# Minibinder variants against an SMI1/KNR4 family protein

Target, an SMI1/KNR4 family protein from Yersiniaceae: MNTENKKLSTLIGKIHTIAKSRLAAGYEDRNGINEHQVTPCHHALTLLGGDDFAESYLPFLRNVNGFDLNGVRLFGYFDDKGDERDLRKQLADLKAFPELFPDAFNDWVLIGETDTDILIFNKKNGSYENRDRIGLDRLNESYDDIVGLLISLMPLIE

Starting design, a helical minibinder of 64 residues: MVTLEEFAKRVDPIVRFWLFRRLRRDDPELFERLINGELTEEEVDRLAQEEKEYYEERHGRRYQ

In silico complex, binder last:
Amino acid sequence: MNTENKKLSTLIGKIHTIAKSRLAAGYEDRNGINEHQVTPCHHALTLLGGDDFAESYLPFLRNVNGFDLNGVRLFGYFDDKGDERDLRKQLADLKAFPELFPDAFNDWVLIGETDTDILIFNKKNGSYENRDRIGLDRLNESYDDIVGLLISLMPLIE
Amino acid sequence: MVTLEEFAKRVDPIVRFWLFRRLRRDDPELFERLINGELTEEEVDRLAQEEKEYYEERHGRRYQ
């Protein structure tokens, strides 16, 4: 039995429950990516952040294609890569407007944000990180996998 | 008029990052003017100052 997959499924189940309870307020409950998206998504994630990122983030996307709840956002994978909710759109912005991004973004995959922080996958050390928006060099917290990150975000979502 | 390159040199790196992302999401017309170099120096300075004040207000509330 894969305990880590069970933990992830449980957390994502809570995310779906919260999103469903707020549909009348205009929030969205996103399904996981469709089966036809899995192979191209895996390839895209590998290009964005390497094998470690793809192995960790893909299971998340298979269960929920990102979310935007109570100002907490994680990006997803869409057929239209120009979609503002798409991970690749964030990289496209970096490439289109390099003048506007600190050099540190070359080492990061921007995966989301909260009101006060950005959320990244750090390609140099293979961890998820919460970093302060004002002091991007200031690490608030680091997590070995997506499950740890999601646990940390749950109090903000609820 | 201030080109995007001049904007990047004129505005603090942290402030320009927040301003870019907020405008892109919340004010697409003003975003287009920024990336097309259609803003005056006065407009750029005002936007940068407003973004700094806007962020400081939210952080104050966040840490209470």

The target site combined nonpolar residues, including Phe97, Leu100, Phe101, Leu110, Ile134 and Leu136, with polar ones, including Arg73, Glu84, Gln90, Asp93, Glu99, Glu113, Asp115 and Arg133. Below, residues numbered up to 64 are the binder's, and all higher numbers are the target's. Every structure was predicted, and every outcome was inferred from those predictions rather than measured. The starting design could not be placed reliably on the target.

1. F7W/F20V was inferior to the starting design by the score. It enlarged an aromatic residue in helix 1 and replaced another in helix 2 with a small branched side chain. Neither design had a dependable pose, so contacts could not explain the decline.

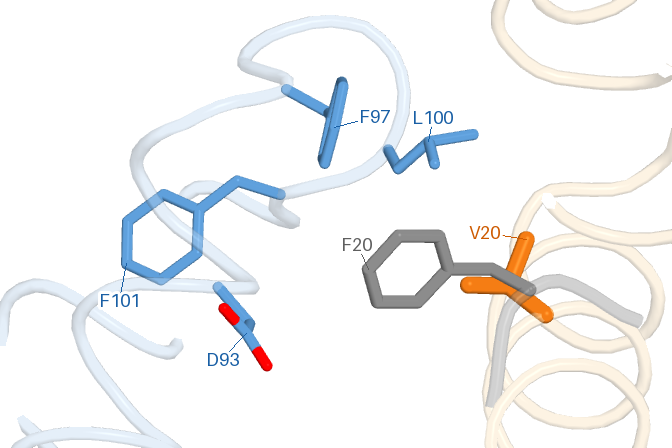
F20V near target Asp93, Phe97, Leu100 and Phe101, with the old side chain gray, the new one orange and target residues blue. Only one of the repeated predictions is pictured each time, with dashes for its possible hydrogen bonds; only those that persist from model to model count as bonds in the text.

2. I14L/H59Y was expected to make little difference, and the starting design stayed. Leu14 in helix 2 lay against Ile134 and Leu136. Tyr59 in helix 4 hydrogen-bonded to the Asp115 backbone and touched Thr116, Arg133 and Ile134. These contacts were chemically reasonable but brought no clear advantage.

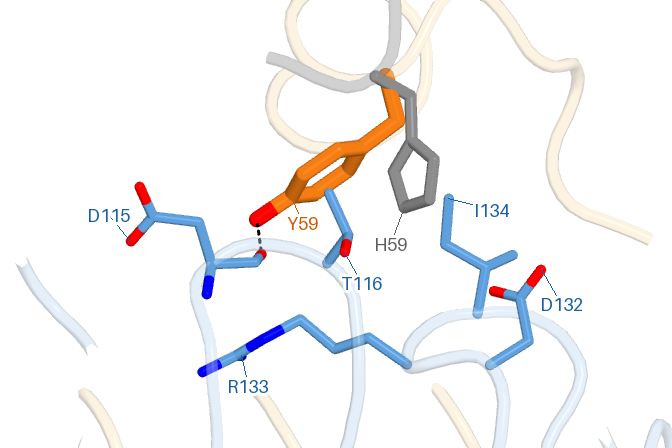
H59Y beside target Asp115, Thr116, Arg133 and Ile134.

3. R21S/F31M scored about level with the starting design and was not kept. Removing a long cationic side chain from helix 2 and an aromatic ring from helix 3 left the binder's placement uncertain.

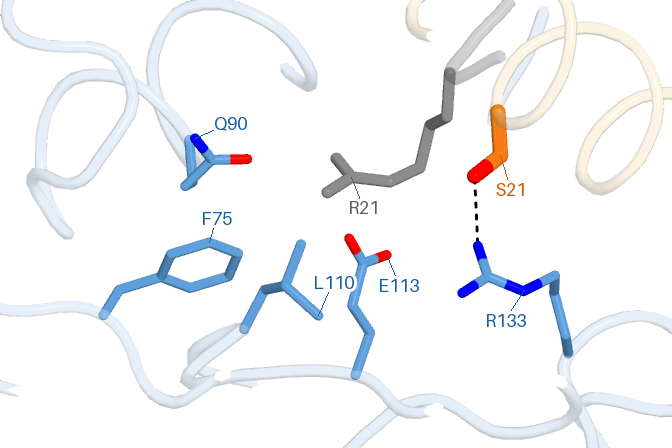
R21S with target Gln90, Leu110 and Glu113.

4. W18N/I35T was expected to enhance affinity and became the best design so far. The binder now had a defined pose. Asn18 in helix 2 hydrogen-bonded to both the backbone and side chain of Arg133, while Thr35 in helix 3 rested on Phe97. A compact amide that can donate and accept hydrogen bonds plausibly suited Arg133 better than a bulky indole, although neither mutation was tested alone.

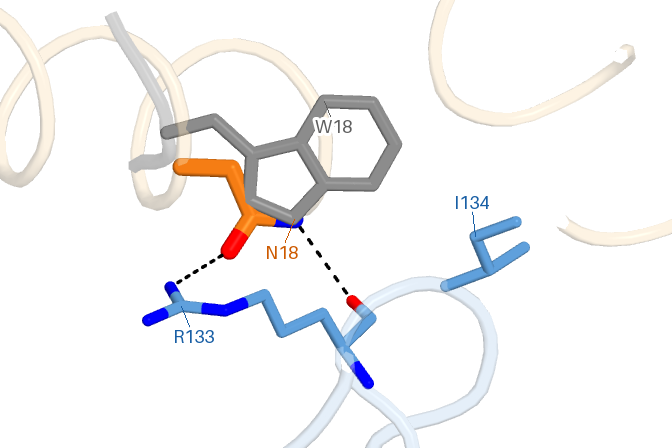
W18N next to target Arg133 and Ile134.

5. R21M was far superior by the score and was carried forward. In helix 2, Arg21 had made a hydrogen bond to Gln90 and a salt bridge with Glu113, whereas Met21 packed against Leu110. Binder Arg24 took over the bond to Gln90, though it also came near the positive Arg73, and Tyr55 gained a hydrogen bond to Arg133. A flexible nonpolar side chain probably fitted beside Leu110 better than a charged one, which is costly to strip of water even when it finds a partner.

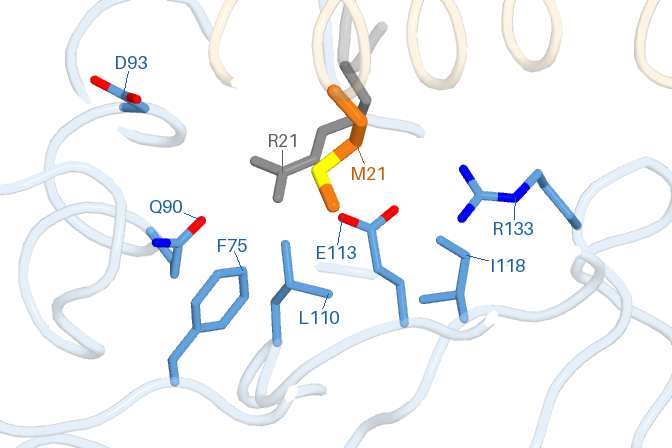
R21M among target Phe75, Gln90, Leu110, Glu113 and Ile118.

6. L4D/Y54W was expected to hurt. Leu4 in helix 1 had nestled against Phe97, Glu99 and Leu100, but Asp4 only grazed the first two. Tyr54 in helix 4 had hardly reached Asp115, and Trp54 made no lasting contact. A carboxylate facing nonpolar residues and a glutamate was a likely problem, though the pairing left the cause open.

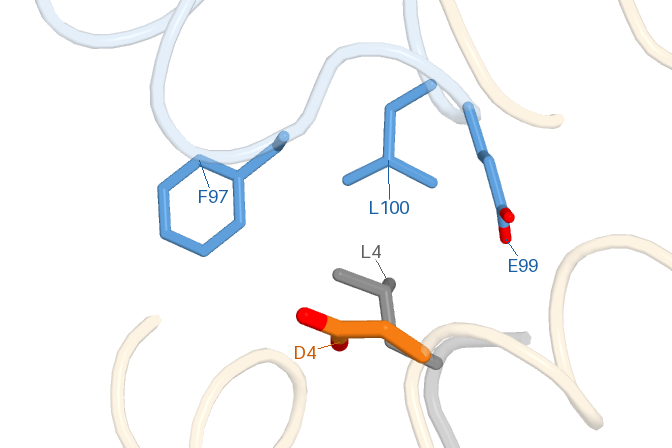
L4D facing target Phe97, Glu99 and Leu100.

7. F20A/R61K left predicted affinity about unchanged and was set aside. Of the Phe20 contacts with Asp93, Leu100 and Phe101, alanine kept only Leu100. In the C-terminal loop, Lys61 preserved the salt bridge with Asp132 and the packing against Ile134, while avoiding arginine's close approach to the like-charged Arg138. A loss and a gain may have cancelled.

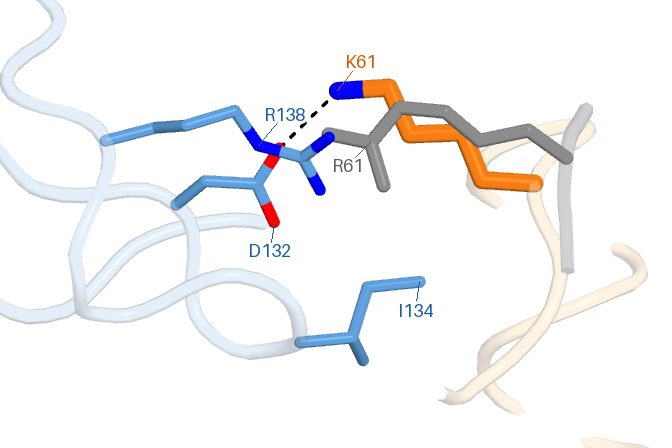
R61K with target Asp132, Ile134 and Arg138.

8. R58A was expected to reduce affinity. Arg58 in helix 4 had lain against Asp115 and formed a salt bridge with it, while alanine merely brushed Thr116. The binder also lost the Tyr55 hydrogen bond to Arg133 and the Arg25 salt bridge with Asp68. A new bridge from Arg62 to Asp117 apparently did not make up for these combined losses.

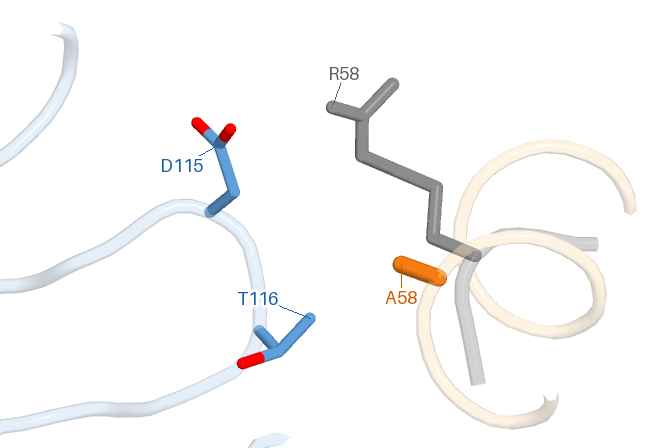
R58A near target Asp115 and Thr116.

9. With T35M/R58N, the score was comparable to that of the best design so far, which was retained. Met35 reached Leu100 as well as Phe97, while Asn58 gave up the Asp115 salt bridge. Either the added nonpolar contact compensated, or that bridge mattered less than the alanine mutant had suggested.

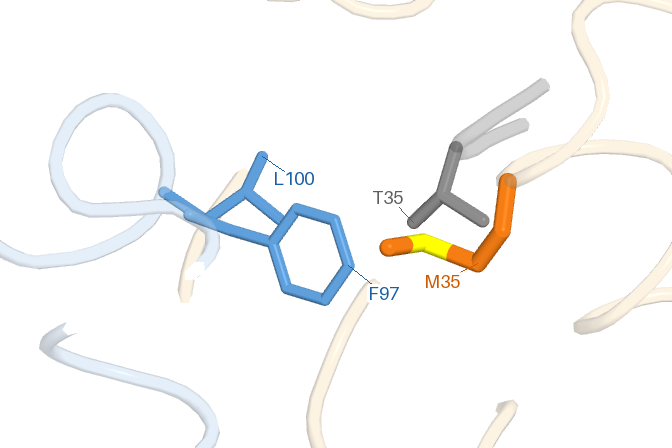
T35M beside target Phe97 and Leu100.

10. R16M/Y63M was expected to hurt greatly. In helix 2, Met16 traded arginine's hydrogen bond to the Glu99 backbone for contact with Leu100. In the C-terminal loop, Met63 touched Ile134 as tyrosine had. Binder Leu4, Phe7 and Phe17 lost contact with Glu99, Leu100 and Pro102, respectively, suggesting a wider loosening that could not be assigned to either mutation.

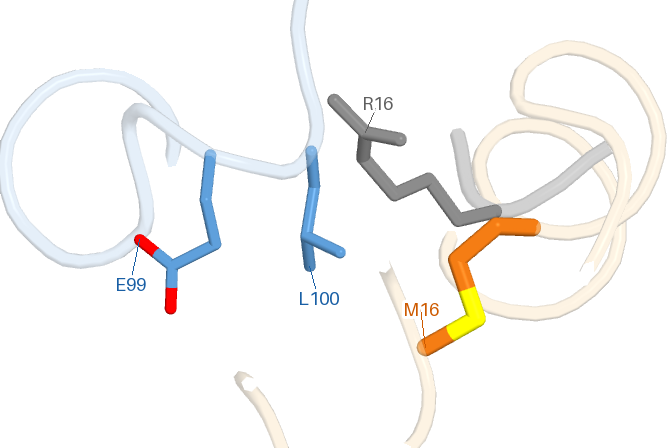
R16M next to target Glu99 and Leu100.

11. T35I/R62K was superior by the score, and both mutations were kept. Position 35 returned to its starting isoleucine and still met Phe97, while loop residue Lys62, like the arginine before it, scarcely reached Ile134. Arg24 gained a salt bridge with Glu84 as Arg25 lost its bridge with Asp68. Isoleucine may have matched the aromatic ring better than the more polar threonine, but its effect was not isolated.

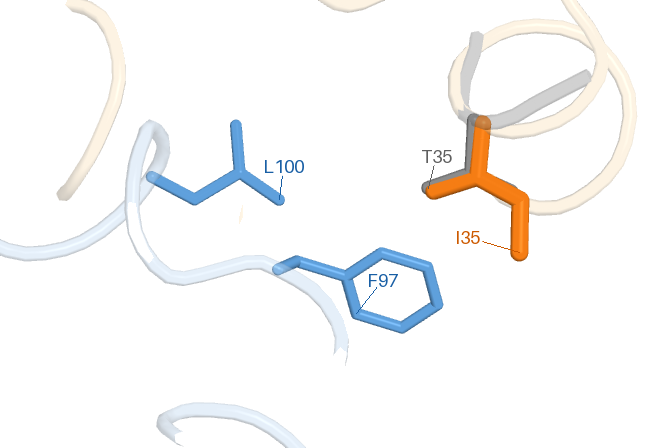
T35I with target Phe97 and Leu100.

12. R24Q was expected to reduce affinity sharply. From helix 2, Arg24 had formed salt bridges with Glu84 and Asp93 and a hydrogen bond to Gln90. Glutamine offered only a hydrogen bond to Asp93. Phe17 also lost Ile118, and Asn18 lost its bond to the Arg133 side chain. This single mutation suggested that arginine's charge and reach outweighed any repulsion from Arg73.

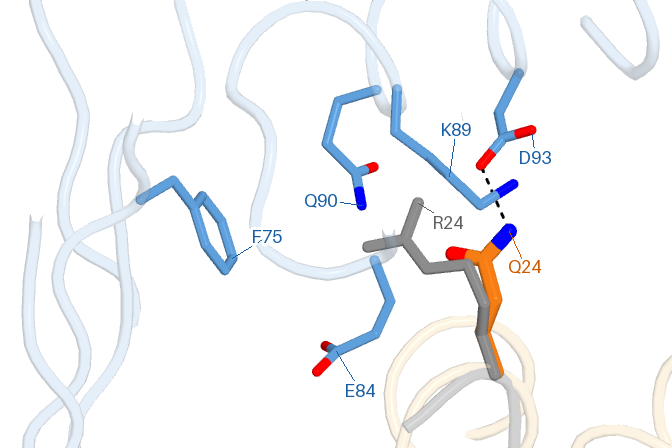
R24Q among target Glu84, Gln90 and Asp93.

13. R24H/Y63L was far inferior by the score. The mutant could no longer be positioned reliably, so its contacts were unknown. Histidine, shorter and mostly neutral, was unlikely to span Glu84 and Asp93 as Arg24 had, although removing the Tyr63 ring from Ile134 may also have contributed.

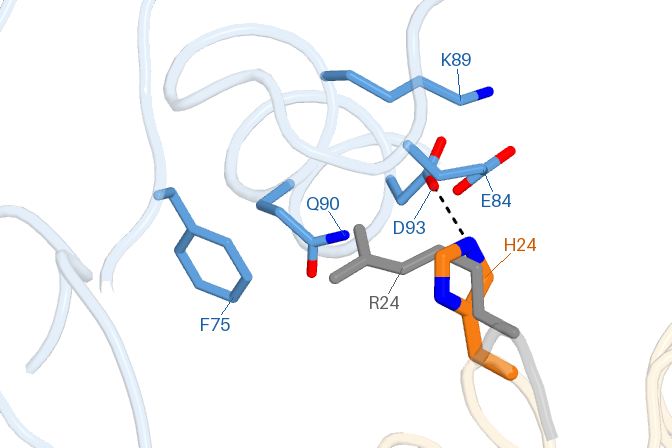
R24H near target Glu84, Lys89, Gln90 and Asp93.

14. R58E/H59F was expected neither to help nor to hurt, and was not adopted. In helix 4, Glu58 had no persistent contact in place of the Asp115 salt bridge. His59 had hydrogen-bonded to the Thr116 backbone and touched Ile134, whereas Phe59 lay against Asp115 and Thr116. The tolerance of a charge reversal suggested that the bridge was dispensable, at least alongside this larger ring.

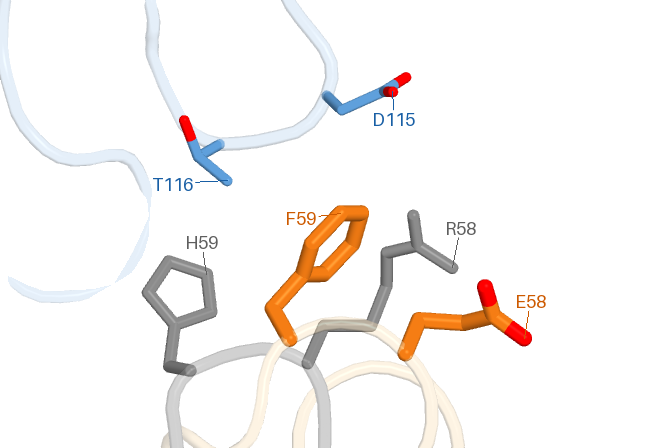
R58E/H59F beside target Asp115 and Thr116, with the old binder laid onto the new pose.

15. For L4N/Q64K, a large drop in affinity was expected. Asn4 hydrogen-bonded to Glu99 but gave up leucine's contacts with Phe97 and Leu100, and the Arg24 bridge to Glu84 disappeared. The terminal residue 64 only skimmed the target in either form. Lost nonpolar packing at position 4 seemed the likelier cause, consistent with mutant 6.

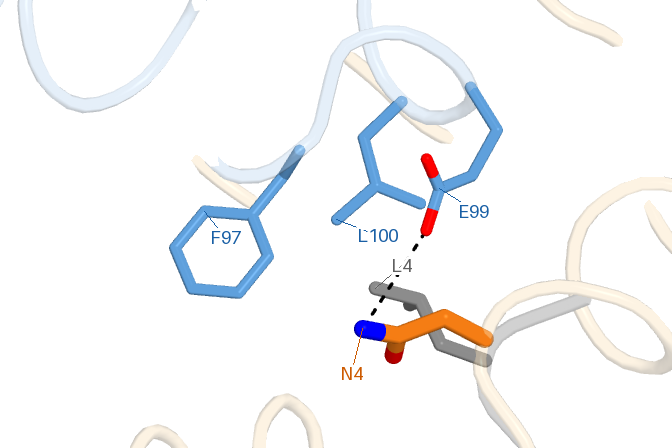
L4N with target Phe97, Glu99 and Leu100.

16. L4F/R24G scored far below the best design so far. Phe4 kept all of leucine's partners, but Gly24 retained only a glancing contact with Glu84, with no salt bridges or bond to Gln90. Phe17 and Asn18 lost the same contacts as in R24Q. That resemblance pointed to position 24, where glycine could also have weakened the helix.

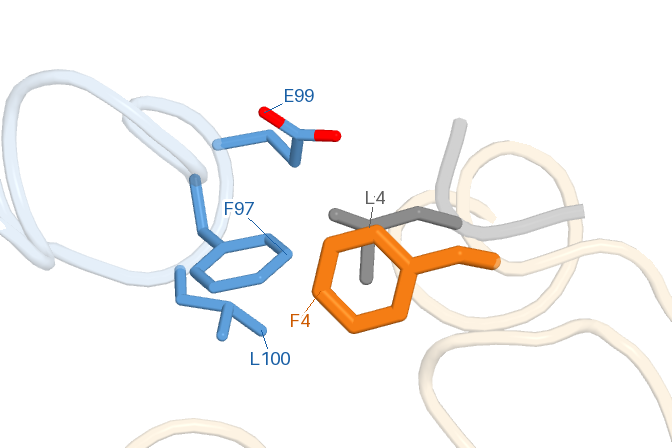
L4F beside target Phe97, Glu99 and Leu100.

17. V11F/Y63H was expected to hurt severely. Loop position 11 had no stable target contact with either side chain, and His63 lost tyrosine's hold on Ile134. Lys62 gained salt bridges with Asp117 and Asp132, but Arg61 lost its bridge to Asp132 and Tyr55 came away from Arg133. The C-terminal region appeared to have rearranged, although an effect of Phe11 on the fold could not be excluded.

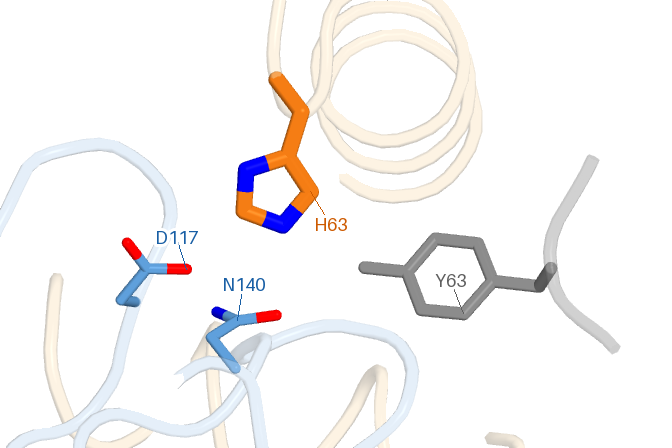
Y63H near target Asp117 and Asn140, with the old binder laid onto the new pose.

18. F20S was inferior by the score. Serine still touched Leu100 but no longer Asp93 or Phe101, and Asn18 lost its hydrogen bond to the Arg133 side chain. Because alanine had been tolerated alongside R61K, a hydroxyl beside a nonpolar surface may have added to the cost of losing the ring.

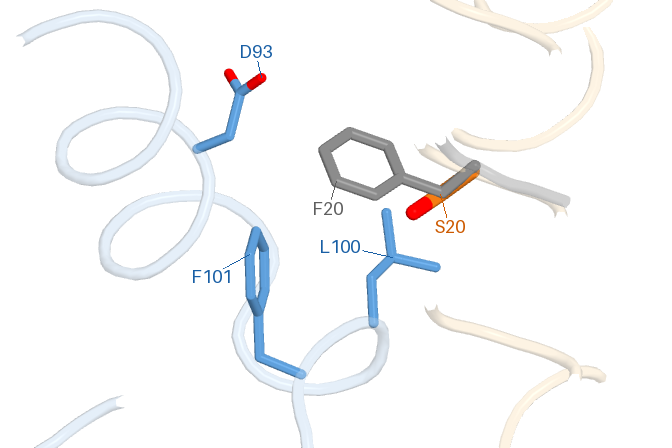
F20S facing target Asp93, Leu100 and Phe101.

The best design overall was mutant 11, which differed from the start by W18N/R21M/R62K. It was far superior to the start by the score, and its interface was predicted with confidence.

Final sequence: MVTLEEFAKRVDPIVRFNLFMRLRRDDPELFERLINGELTEEEVDRLAQEEKEYYEERHGRKYQ

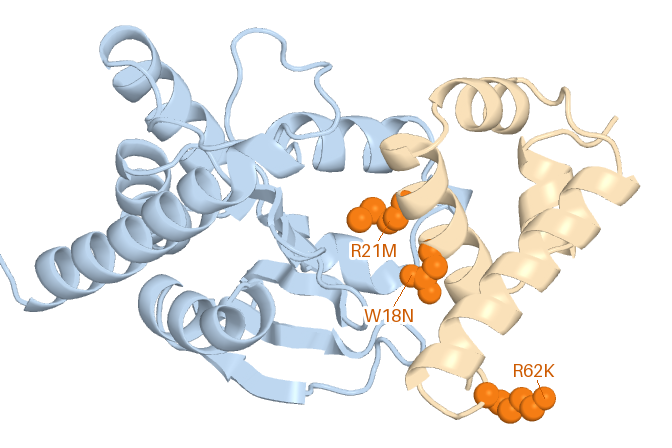
The final complex, with the target pale blue, the binder pale orange and side chains that differ from the start as orange spheres.

The predictions favored an interface built around binder helix 2. The clearest preferences were for nonpolar methionine at position 21 against Leu110, and for arginine at 24 reaching Glu84, Gln90 and Asp93. Phe20 covered Leu100 and Phe101, and Phe17, never varied, sat among neighboring hydrophobic target residues. Paired mutations gave less direct support for a small amide at 18 beside Arg133, hydrophobic side chains at 4 and 35 against Phe97, Arg16 at the Glu99 backbone, and Tyr63 on Ile134. Arg58 was preferred to alanine near Asp115 but was replaceable in some combinations. The predictions argued against shortening or neutralizing Arg24, placing arginine at 21 or serine at 20 and, less certainly, making position 4 polar or replacing Tyr63.